Interviewer: The target is the DNA topology modulation protein FlaR, from Gammaproteobacteria.

Target sequence: MSATRIMIIGGPGAGKSRLALRLSRILDIAVYCVDEAVHDEKGKLRPSSEIDCTVRSWASKHQWIIEGGNSRTYSDRASRATILVLMKPPRWLRVYRVAIRDKLKFSLIYWSFKYDEIFGLKDELILGSSGKDIATYTIRTNKDADELLKMLGHKNC

Starting minibinder: MTLLSVYEKGGTAQELAFAIFMIYQGFEIDEKDGEYEFSPEEKEIMKKLGAFRDKLMNEADLNSEESLKKFIKKNRKELEELDEMMQKLA

Modelled complex:
Amino acid sequence: MSATRIMIIGGPGAGKSRLALRLSRILDIAVYCVDEAVHDEKGKLRPSSEIDCTVRSWASKHQWIIEGGNSRTYSDRASRATILVLMKPPRWLRVYRVAIRDKLKFSLIYWSFKYDEIFGLKDELILGSSGKDIATYTIRTNKDADELLKMLGHKNC
Amino acid sequence: MTLLSVYEKGGTAQELAFAIFMIYQGFEIDEKDGEYEFSPEEKEIMKKLGAFRDKLMNEADLNSEESLKKFIKKNRKELEELDEMMQKLA
């Protein structure tokens, strides 16, 4: 009996949600979106203690896919993850996707561009410190994502 | 969905110009980073987007929404082609 717990991280526009949904379909494992823990239904930022509690509750489950940022809670997820995925397509592509998704909003385009300067080292450090028993993957292209899906979809019933 | 379609549904020409500049700057940093090797298709996008960016800077007043709207209207077909090329990879 092997449990599958997939942590997916990366900047805005990296394709985290799409990969999470594709994996969920193939593996029949629930997806949790960190952005939904960060904001309430009215879009208001939740208190940090509430965010932490929610993410820890998700990470304590037997099987999960958790996609999203919030570097404060990286270690809570990574400590139980069996698979760690860093989504790192090129900056031009992430910016293009965000510009369309967020309807040309200046602040969100700028944030998607600056993400690597602020969080790139943290993302690489959690990848490097995740331990020997955690399978780690860096996804740069749609082909990389397709290969991961094929590999995980064919493993274990 | 494309940059043009989002612009036409309620964006400003200044917002669209900003997106174009930032996408191109993303290409420049990715190229210098050395971590990522562009495909032939990405190289062609970078070349055409750079030429479009240069034309925009030379022919429009970046501080005038009206000037930018006129430039985008005049050059709509070229931008649509770029948009389609980028969309294909997105």
């Amino acid at each position: 009996m092997s449990a599958t717990r997939i942590m997916i991280i990366g900047g805005p526009g990296a394709g985290k949600s799409r990969l999470a949904l594709r994996l969920s379909r193939i593996l029949d494992i629930a997806v949790y979106c960190v952005d939904e823990a960060v904001h309430d239904e009215k879009g208001k930022l939740r208190p940090s203690s509430e965010i932490d509690c929610t993410v820890r509750s998700w990470a304590s489950k037997h099987q999960w896919i958790i996609e999203g940022g919030n570097s404060r809670t990286y270690s809570d997820r990574a400590s139980r993850a069996t698979i760690l995925v860093l989504m790192k397509p090129p900056r031009w592509l992430r910016v293009y996707r965000v510009a369309i998704r967020d309807k040309l909003k200046f602040s969100l385009i700028y944030w998607s561009f600056k993400y690597d300067e602020i969080f790139g080292l943290k993302d690489e450090l959690i990848l490097g410190s995740s331990g020997k028993d955690i399978a780690t993957y860096t996804i740069r292209t749609n082909k990389d994502a397709d290969e991961l899906l094929k590999m995980l979809g064919h493993k274990n019933c | 969905m494309t940059l043009l379609s989002v612009y036409e549904k309620g964006g400003t020409a200044q917002e669209l110009a900003f997106a174009i500049f930032m996408i191109y700057q993303g290409f420049e940093i990715d190229e210098k980073d050395g971590e990522y090797e562009f495909s032939p298709e990405e190289k062609e996008i970078m070349k055409k987007l750079g030429a479009f960016r240069d034309k925009l800077m030379n022919e429009a007043d970046l501080n005038s929404e009206e000037s930018l709207k006129k430039f985008i209207k005049k050059n709509r077909k070229e931008l649509e082609e770029l948009d389609e090329m980028m969309q294909k990879l997105a």

Designer: Every structure and outcome here is a computed prediction, not a laboratory measurement.

Interviewer: What happens with the binder edit leucine 16 to lysine?

Designer: Leu16, in helix 2, only grazes the target's Leu104. Predicted binding is unchanged. Lysine stays just as peripheral, which may be why its charge is tolerated. The starting design remains the current lead.

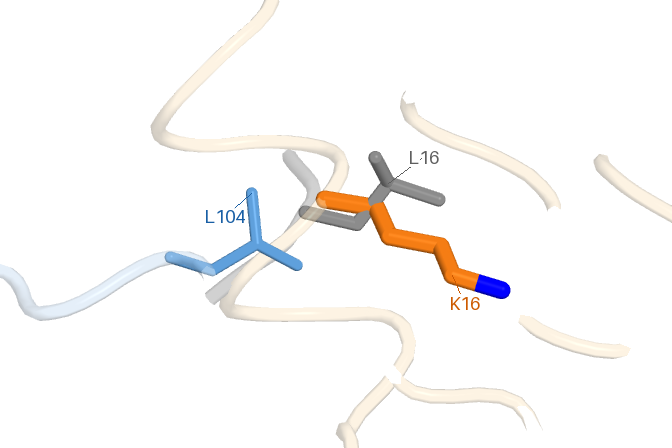
Leucine 16 to lysine beside target Leu104, with the old side chain gray, the new one orange and the target blue. The close-ups each come from a single predicted structure, whose polar contacts are dashed; some don't hold up in repeat predictions, and the text doesn't count them.

Interviewer: And glutamine 25 to alanine?

Designer: Gln25, also in helix 2, rests against the target's Phe113. This variant outperforms the start in silico and becomes the current lead. Alanine still meets Phe113, so a methyl group seems sufficient beside that ring, though the contacts don't explain the gain.

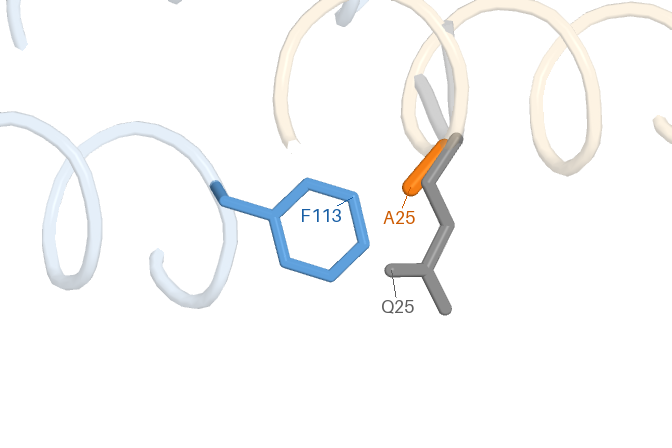
Glutamine 25 to alanine, with target Phe113.

Interviewer: What about phenylalanine 27 to methionine?

Designer: Phe27 in helix 2 lies against the target's Trp92. Predicted affinity increases, and the edit is carried forward. Methionine keeps that contact, and its flexible chain may fit the indole better than a rigid ring does. The gain comes despite lost contacts at both ends of the binder.

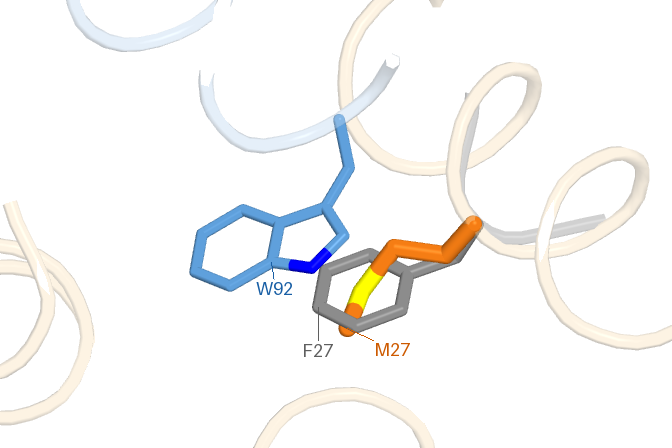
Phenylalanine 27 to methionine, with target Trp92.

Interviewer: How does leucine 16 to tyrosine fare?

Designer: In the current lead, Leu16 sits against the target's Leu104. The variant is predicted to bind about as well, so leucine stays. Tyrosine only brushes Leu104, suggesting that the larger ring finds no extra surface to cover.

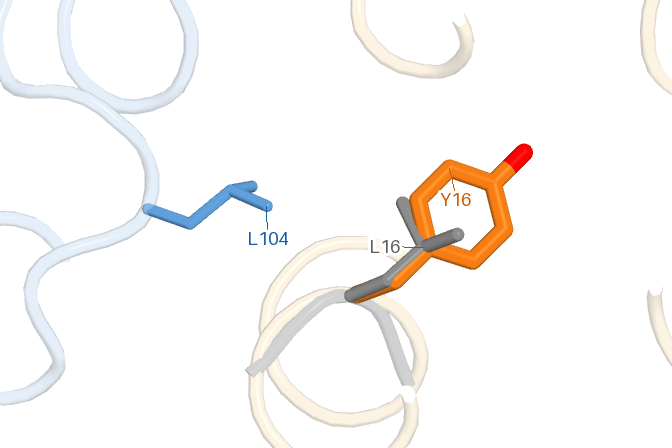
Leucine 16 to tyrosine, with target Leu104.

Interviewer: What comes of combining threonine 2 to asparagine, isoleucine 23 to threonine and methionine 27 to isoleucine?

Designer: Thr2, in the opening loop, skims the target's Tyr96 and Ile100. In helix 2, Ile23 nestles against target Trp92, Val95 and Tyr96, while Met27 meets Trp92. Predicted binding is greatly reduced, and the variant is dropped. Asn2 remains marginal and Ile27 still meets Trp92, but Thr23 loses Val95 and Tyr96. A shorter side chain may leave that hydrophobic patch uncovered, although no single edit can be blamed.

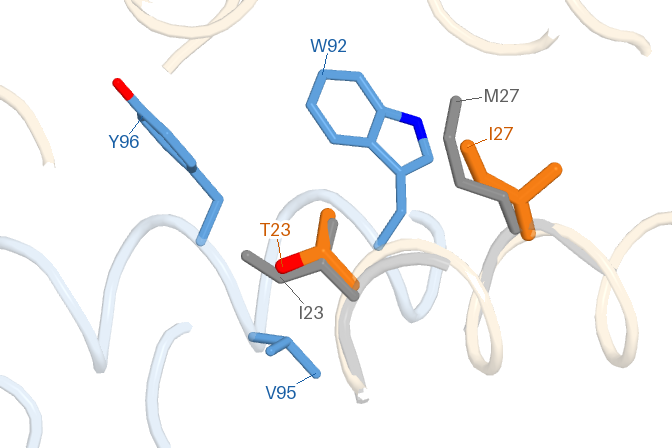
Isoleucine 23 to threonine and methionine 27 to isoleucine, with target Trp92, Val95 and Tyr96.

Interviewer: And alanine 19 to isoleucine, with tyrosine 36 to serine and glutamine 87 to serine?

Designer: Ala19 in helix 2 lightly touches the target's Ala99, Leu104 and Ile109. Loop residue Tyr36 leans on target Pro90, and Gln87 in helix 4 hydrogen-bonds to target Tyr96. This variant is predicted to bind far worse and is discarded. Ile19 presses against Ala99 and Ile109, while the binder's Phe18 and Met22 lose Ile109. Ser36 gives up Pro90, and Ser87 touches Tyr96 without the bond. Crowding at 19 or losing the ring at 36 could be responsible, but the edits aren't separated.

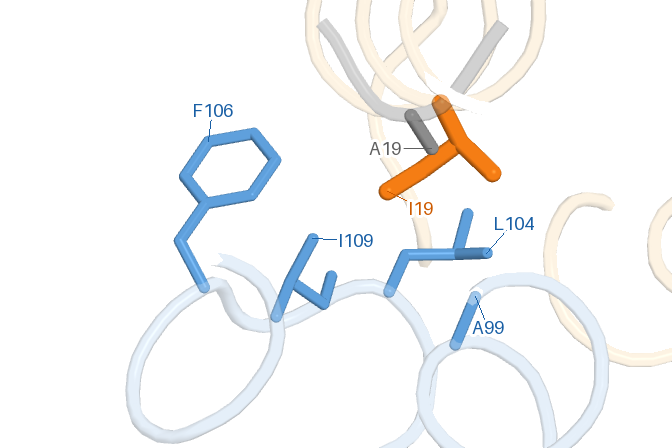
Alanine 19 to isoleucine, with target Ala99, Leu104, Phe106 and Ile109.

Interviewer: What does glutamine 87 to aspartate do alone?

Designer: It replaces a hydrogen-bond partner of the target's Tyr96. Predicted affinity holds steady, and the current lead stands. The shorter aspartate hardly reaches Tyr96, so that bond looks dispensable.

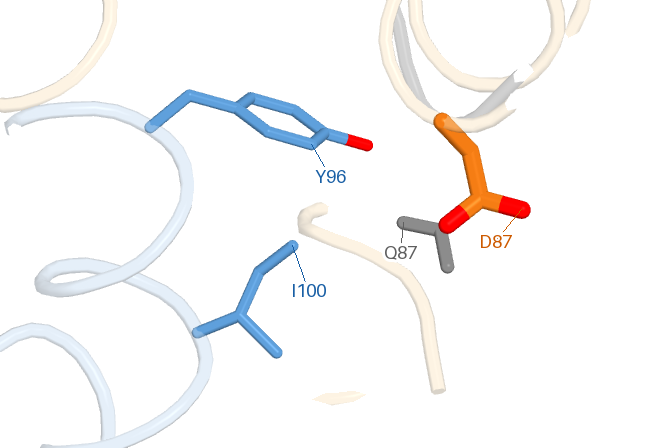
Glutamine 87 to aspartate, with target Tyr96 and Ile100.

Interviewer: How about isoleucine 23 to glutamine?

Designer: Ile23 covers the target's Trp92, Val95 and Tyr96. The variant matches the current lead in silico and isn't adopted. Glutamine reaches the same residues despite its polar tip. Since threonine does not, reach may matter more here than strict hydrophobicity.

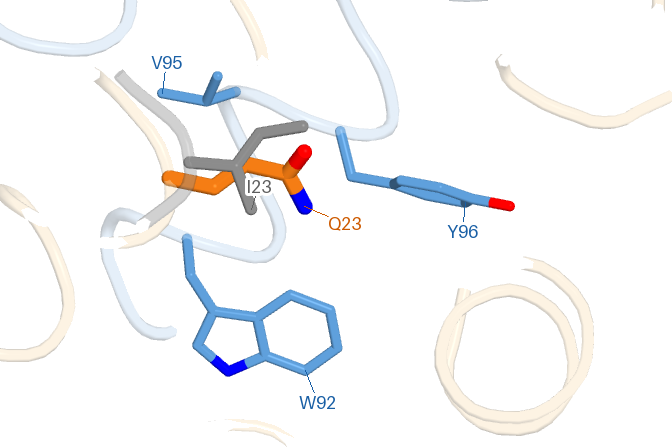
Isoleucine 23 to glutamine, with target Trp92, Val95 and Tyr96.

Interviewer: And glutamine 87 to asparagine?

Designer: Gln87 has its hydrogen bond to the target's Tyr96. Predicted binding is unchanged, so glutamine stays. Asparagine preserves the bond and lies against the ring, yet does no better than aspartate, again suggesting a permissive position.

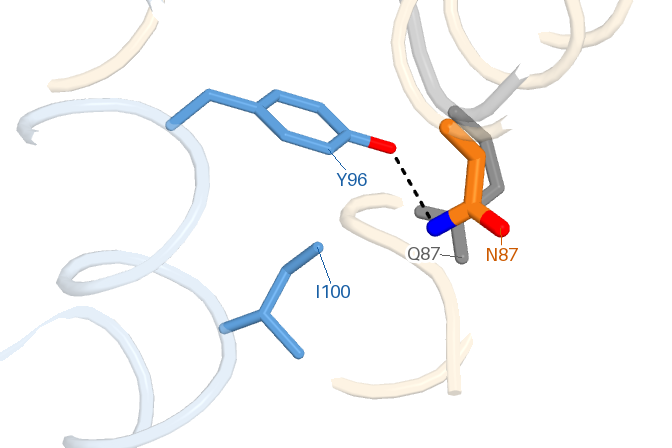
Glutamine 87 to asparagine, with target Tyr96 and Ile100.

Interviewer: What happens with glutamine 14 to leucine, methionine 22 to isoleucine and alanine 25 to lysine?

Designer: All lie in helix 2. Gln14 grazes the target's Phe106, Met22 contacts its Ile109 and Phe113, and Ala25 also meets Phe113. Predicted affinity stays level, and none is kept. Leu14 settles onto Phe106, Ile22 adds target Val95, and Lys25 retains Phe113. The added hydrophobic contact brings no net gain, though opposing effects could be hidden in the combination.

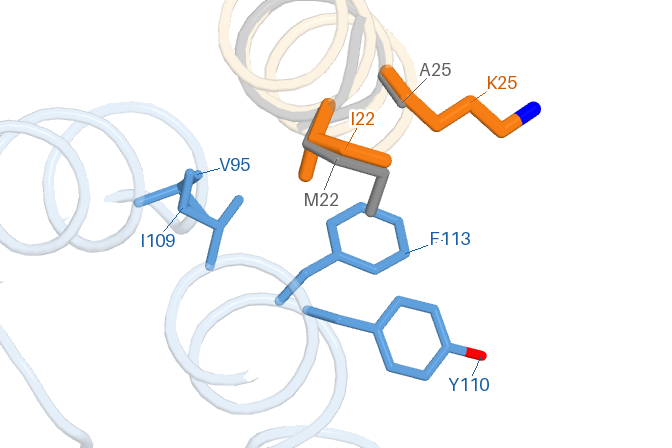
Methionine 22 to isoleucine and alanine 25 to lysine, with target Val95, Ile109, Tyr110 and Phe113.

Interviewer: What about tyrosine 36 to phenylalanine?

Designer: Tyr36 rests on the target's Pro90. The variant performs about the same in silico, so tyrosine remains. Phenylalanine lies against target Pro89 and Pro90. Aromatic rings pair well with proline, and the ring probably matters more here than the hydroxyl.

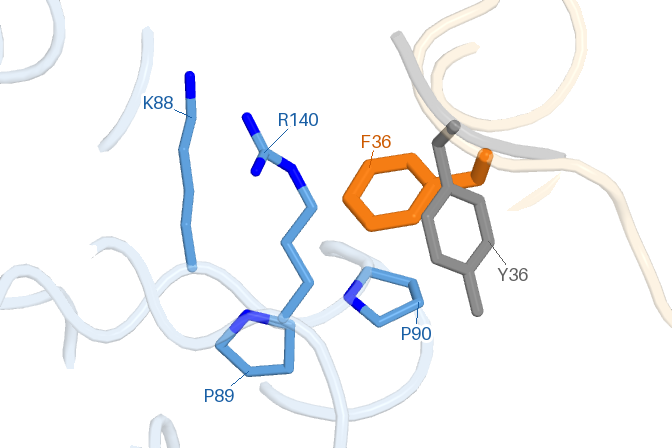
Tyrosine 36 to phenylalanine, with target Lys88, Pro89, Pro90 and Arg140.

Interviewer: How do glutamate 15 to glutamine, alanine 25 to glutamine and glutamine 87 to glutamate fare together?

Designer: Glu15 in helix 2 contacts the target's Leu104 and Phe106, Ala25 meets its Phe113, and Gln87 bonds to its Tyr96. Predicted binding is essentially the same, and the current lead stands. Gln15 keeps its contacts and adds a hydrogen bond to the Leu104 backbone. Gln25 still meets Phe113, while Glu87 scarcely reaches Tyr96. The new bond may be worth little, or the other edits may offset it.

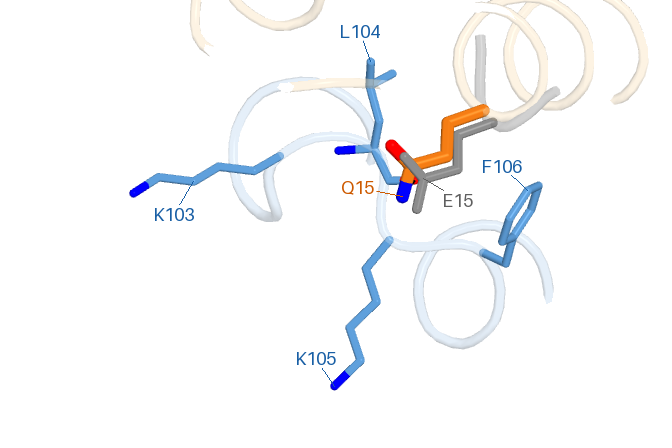
Glutamate 15 to glutamine, with target Lys103, Leu104, Lys105 and Phe106.

Interviewer: And alanine 25 to glutamine by itself?

Designer: Ala25 touches the target's Phe113, and this edit restores the starting residue. There is no clear change in predicted affinity, so alanine stays. Glutamine touches Phe113 too. Alanine's earlier advantage doesn't reappear now that the binder carries Met27, and the contacts don't say why.

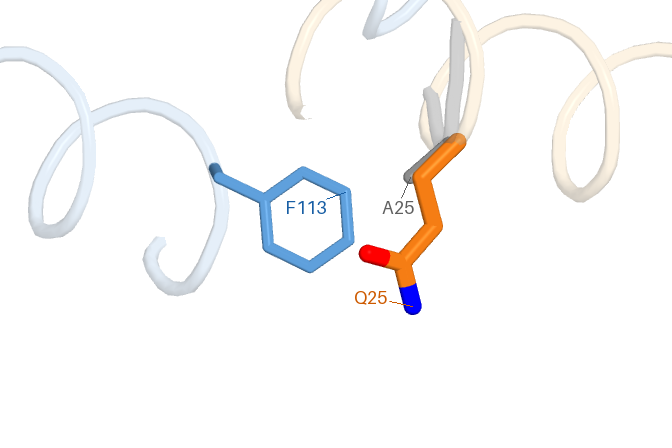
Alanine 25 to glutamine, with target Phe113.

Interviewer: What does methionine 1 to phenylalanine do?

Designer: Met1, at the binder's tip, makes only glancing contact with the target's Ile100. The variant is predicted to bind equally well and isn't kept. Phenylalanine engages no more closely, perhaps because a chain end does little to hold a ring in place.

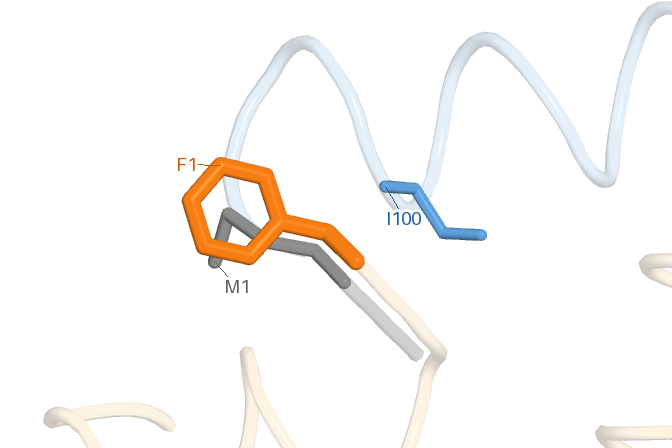
Methionine 1 to phenylalanine, with target Ile100.

Interviewer: And phenylalanine 38 to isoleucine?

Designer: Phe38, in a binder loop, touches the target's Trp92. Predicted binding is unchanged, and the current lead stays. Isoleucine makes no lasting target contact, so this position seems secondary, possibly because other binder residues already surround Trp92.

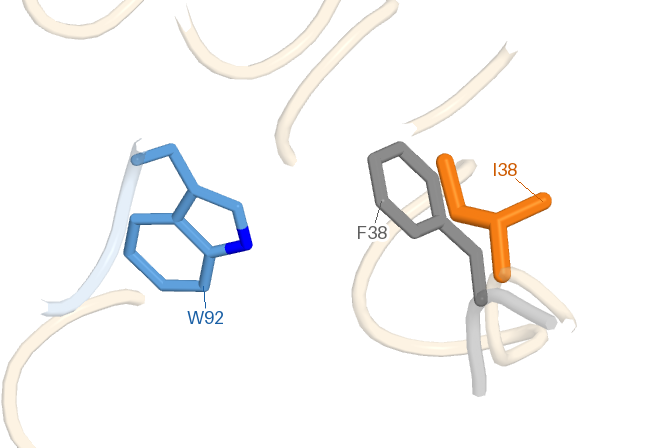
Phenylalanine 38 to isoleucine, with target Trp92.

Interviewer: How about methionine 86 to phenylalanine?

Designer: Met86 in helix 4 spans the target's Trp92 and Tyr96. The variant ties with the current lead in silico and is set aside. Phenylalanine meets both rings, while the binder's Asp83 loses its hydrogen bonding to Tyr96. Either large hydrophobic side chain appears to serve.

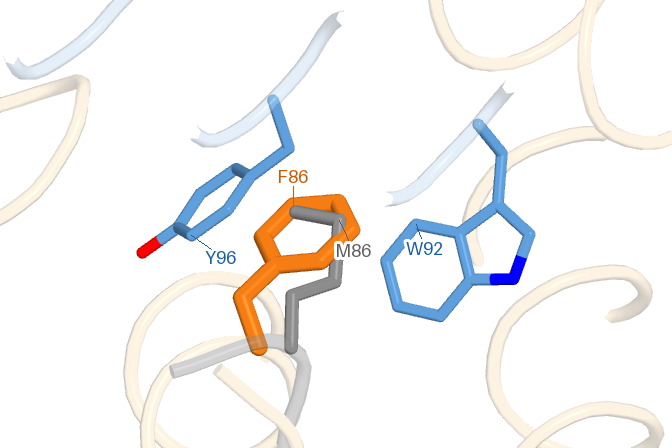
Methionine 86 to phenylalanine, with target Trp92 and Tyr96.

Interviewer: What comes of glutamine 14 to lysine, glutamate 15 to glutamine and glutamate 42 to valine?

Designer: Gln14 skims the target's Phe106, and Glu15 contacts its Leu104 and Phe106. Glu42, in helix 3, touches and hydrogen-bonds to target Trp92. Predicted binding is improved, making this the current lead. Lys14 stays peripheral, Gln15 adds the bond to the Leu104 backbone, and Val42 keeps a nonpolar contact with Trp92. Target Lys88 also gains a salt bridge with the binder's Glu35 and a backbone hydrogen bond with its Tyr36.

Glutamine can donate a hydrogen bond where glutamate cannot, and valine may avoid burying a charge beside Trp92. Both are plausible contributions, but Gln15 brings no gain in its earlier combination, and no edit is isolated here.

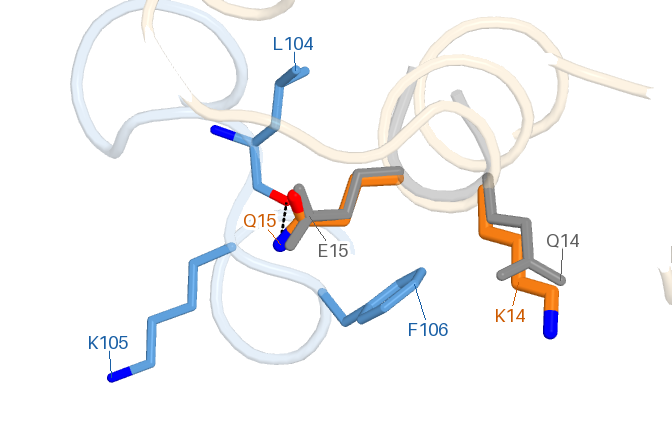
Glutamate 15 to glutamine and glutamine 14 to lysine, with target Leu104, Lys105 and Phe106.

Interviewer: What about aspartate 83 to tryptophan?

Designer: Asp83 in helix 4 hydrogen-bonds to the target's Tyr96 through its side chain and backbone. Predicted affinity is about the same, so aspartate stays. Tryptophan lies against Tyr96 instead, and aromatic contact may make up for the lost bonds.

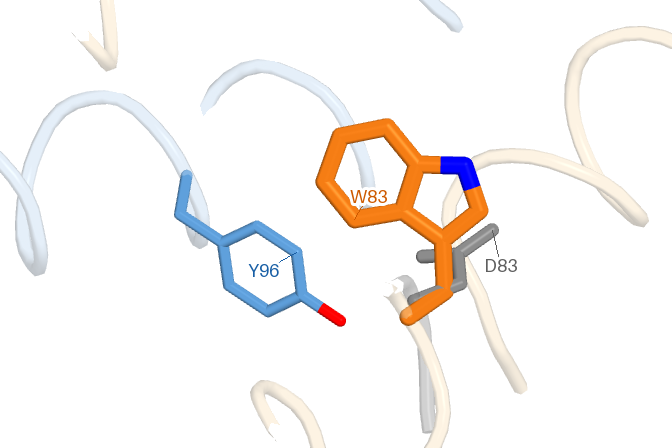
Aspartate 83 to tryptophan, with target Tyr96.

Interviewer: Which design is best overall?

Designer: The one carrying glutamine 14 to lysine, glutamate 15 to glutamine, glutamine 25 to alanine, phenylalanine 27 to methionine and glutamate 42 to valine. It is predicted to bind far better than the start.

Final sequence: MTLLSVYEKGGTAKQLAFAIFMIYAGMEIDEKDGEYEFSPEVKEIMKKLGAFRDKLMNEADLNSEESLKKFIKKNRKELEELDEMMQKLA

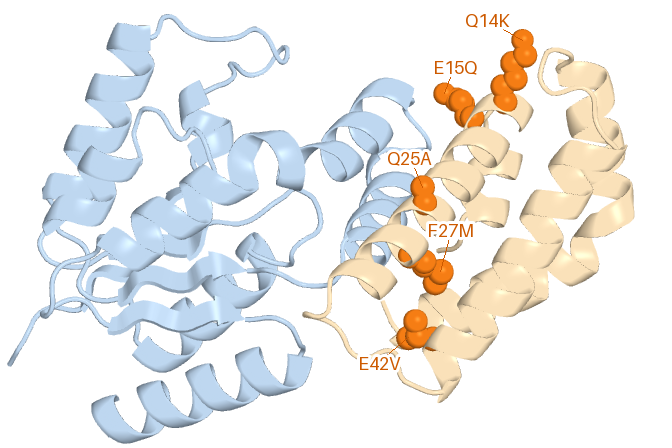
The final complex, with the target pale blue, the binder pale orange and side chains that differ from the start as orange spheres.

Interviewer: What does this target want from a binder?

Designer: The predictions favor mostly hydrophobic cover over its helices. The binder's Ile23, Met27, Val42, Met86 and Leu89 surround target Trp92, with methionine preferred to phenylalanine at 27. The binder's Phe18, Met22 and Ile29 together cover target Phe106, Ile109 and Phe113, while its Leu3 and Val6 meet target Ile100.

Polar contacts border that surface. The binder's Gln15 bonds to the target backbone at Leu104, as its Asp30 does at Arg91 and Trp92, and its Glu35 pairs with target Lys88 and Arg140. Several of these binder positions are never edited, so their importance is inferred from structure alone.

The predictions also favor keeping enough reach at binder position 23, a small residue at 19 and an aromatic ring at 36. Threonine at 23, isoleucine at 19 and serine at 36 are best avoided, although that evidence comes from combined edits. Extra bulk at 1 or 16 and swaps at 83 or 87 offer no predicted gain.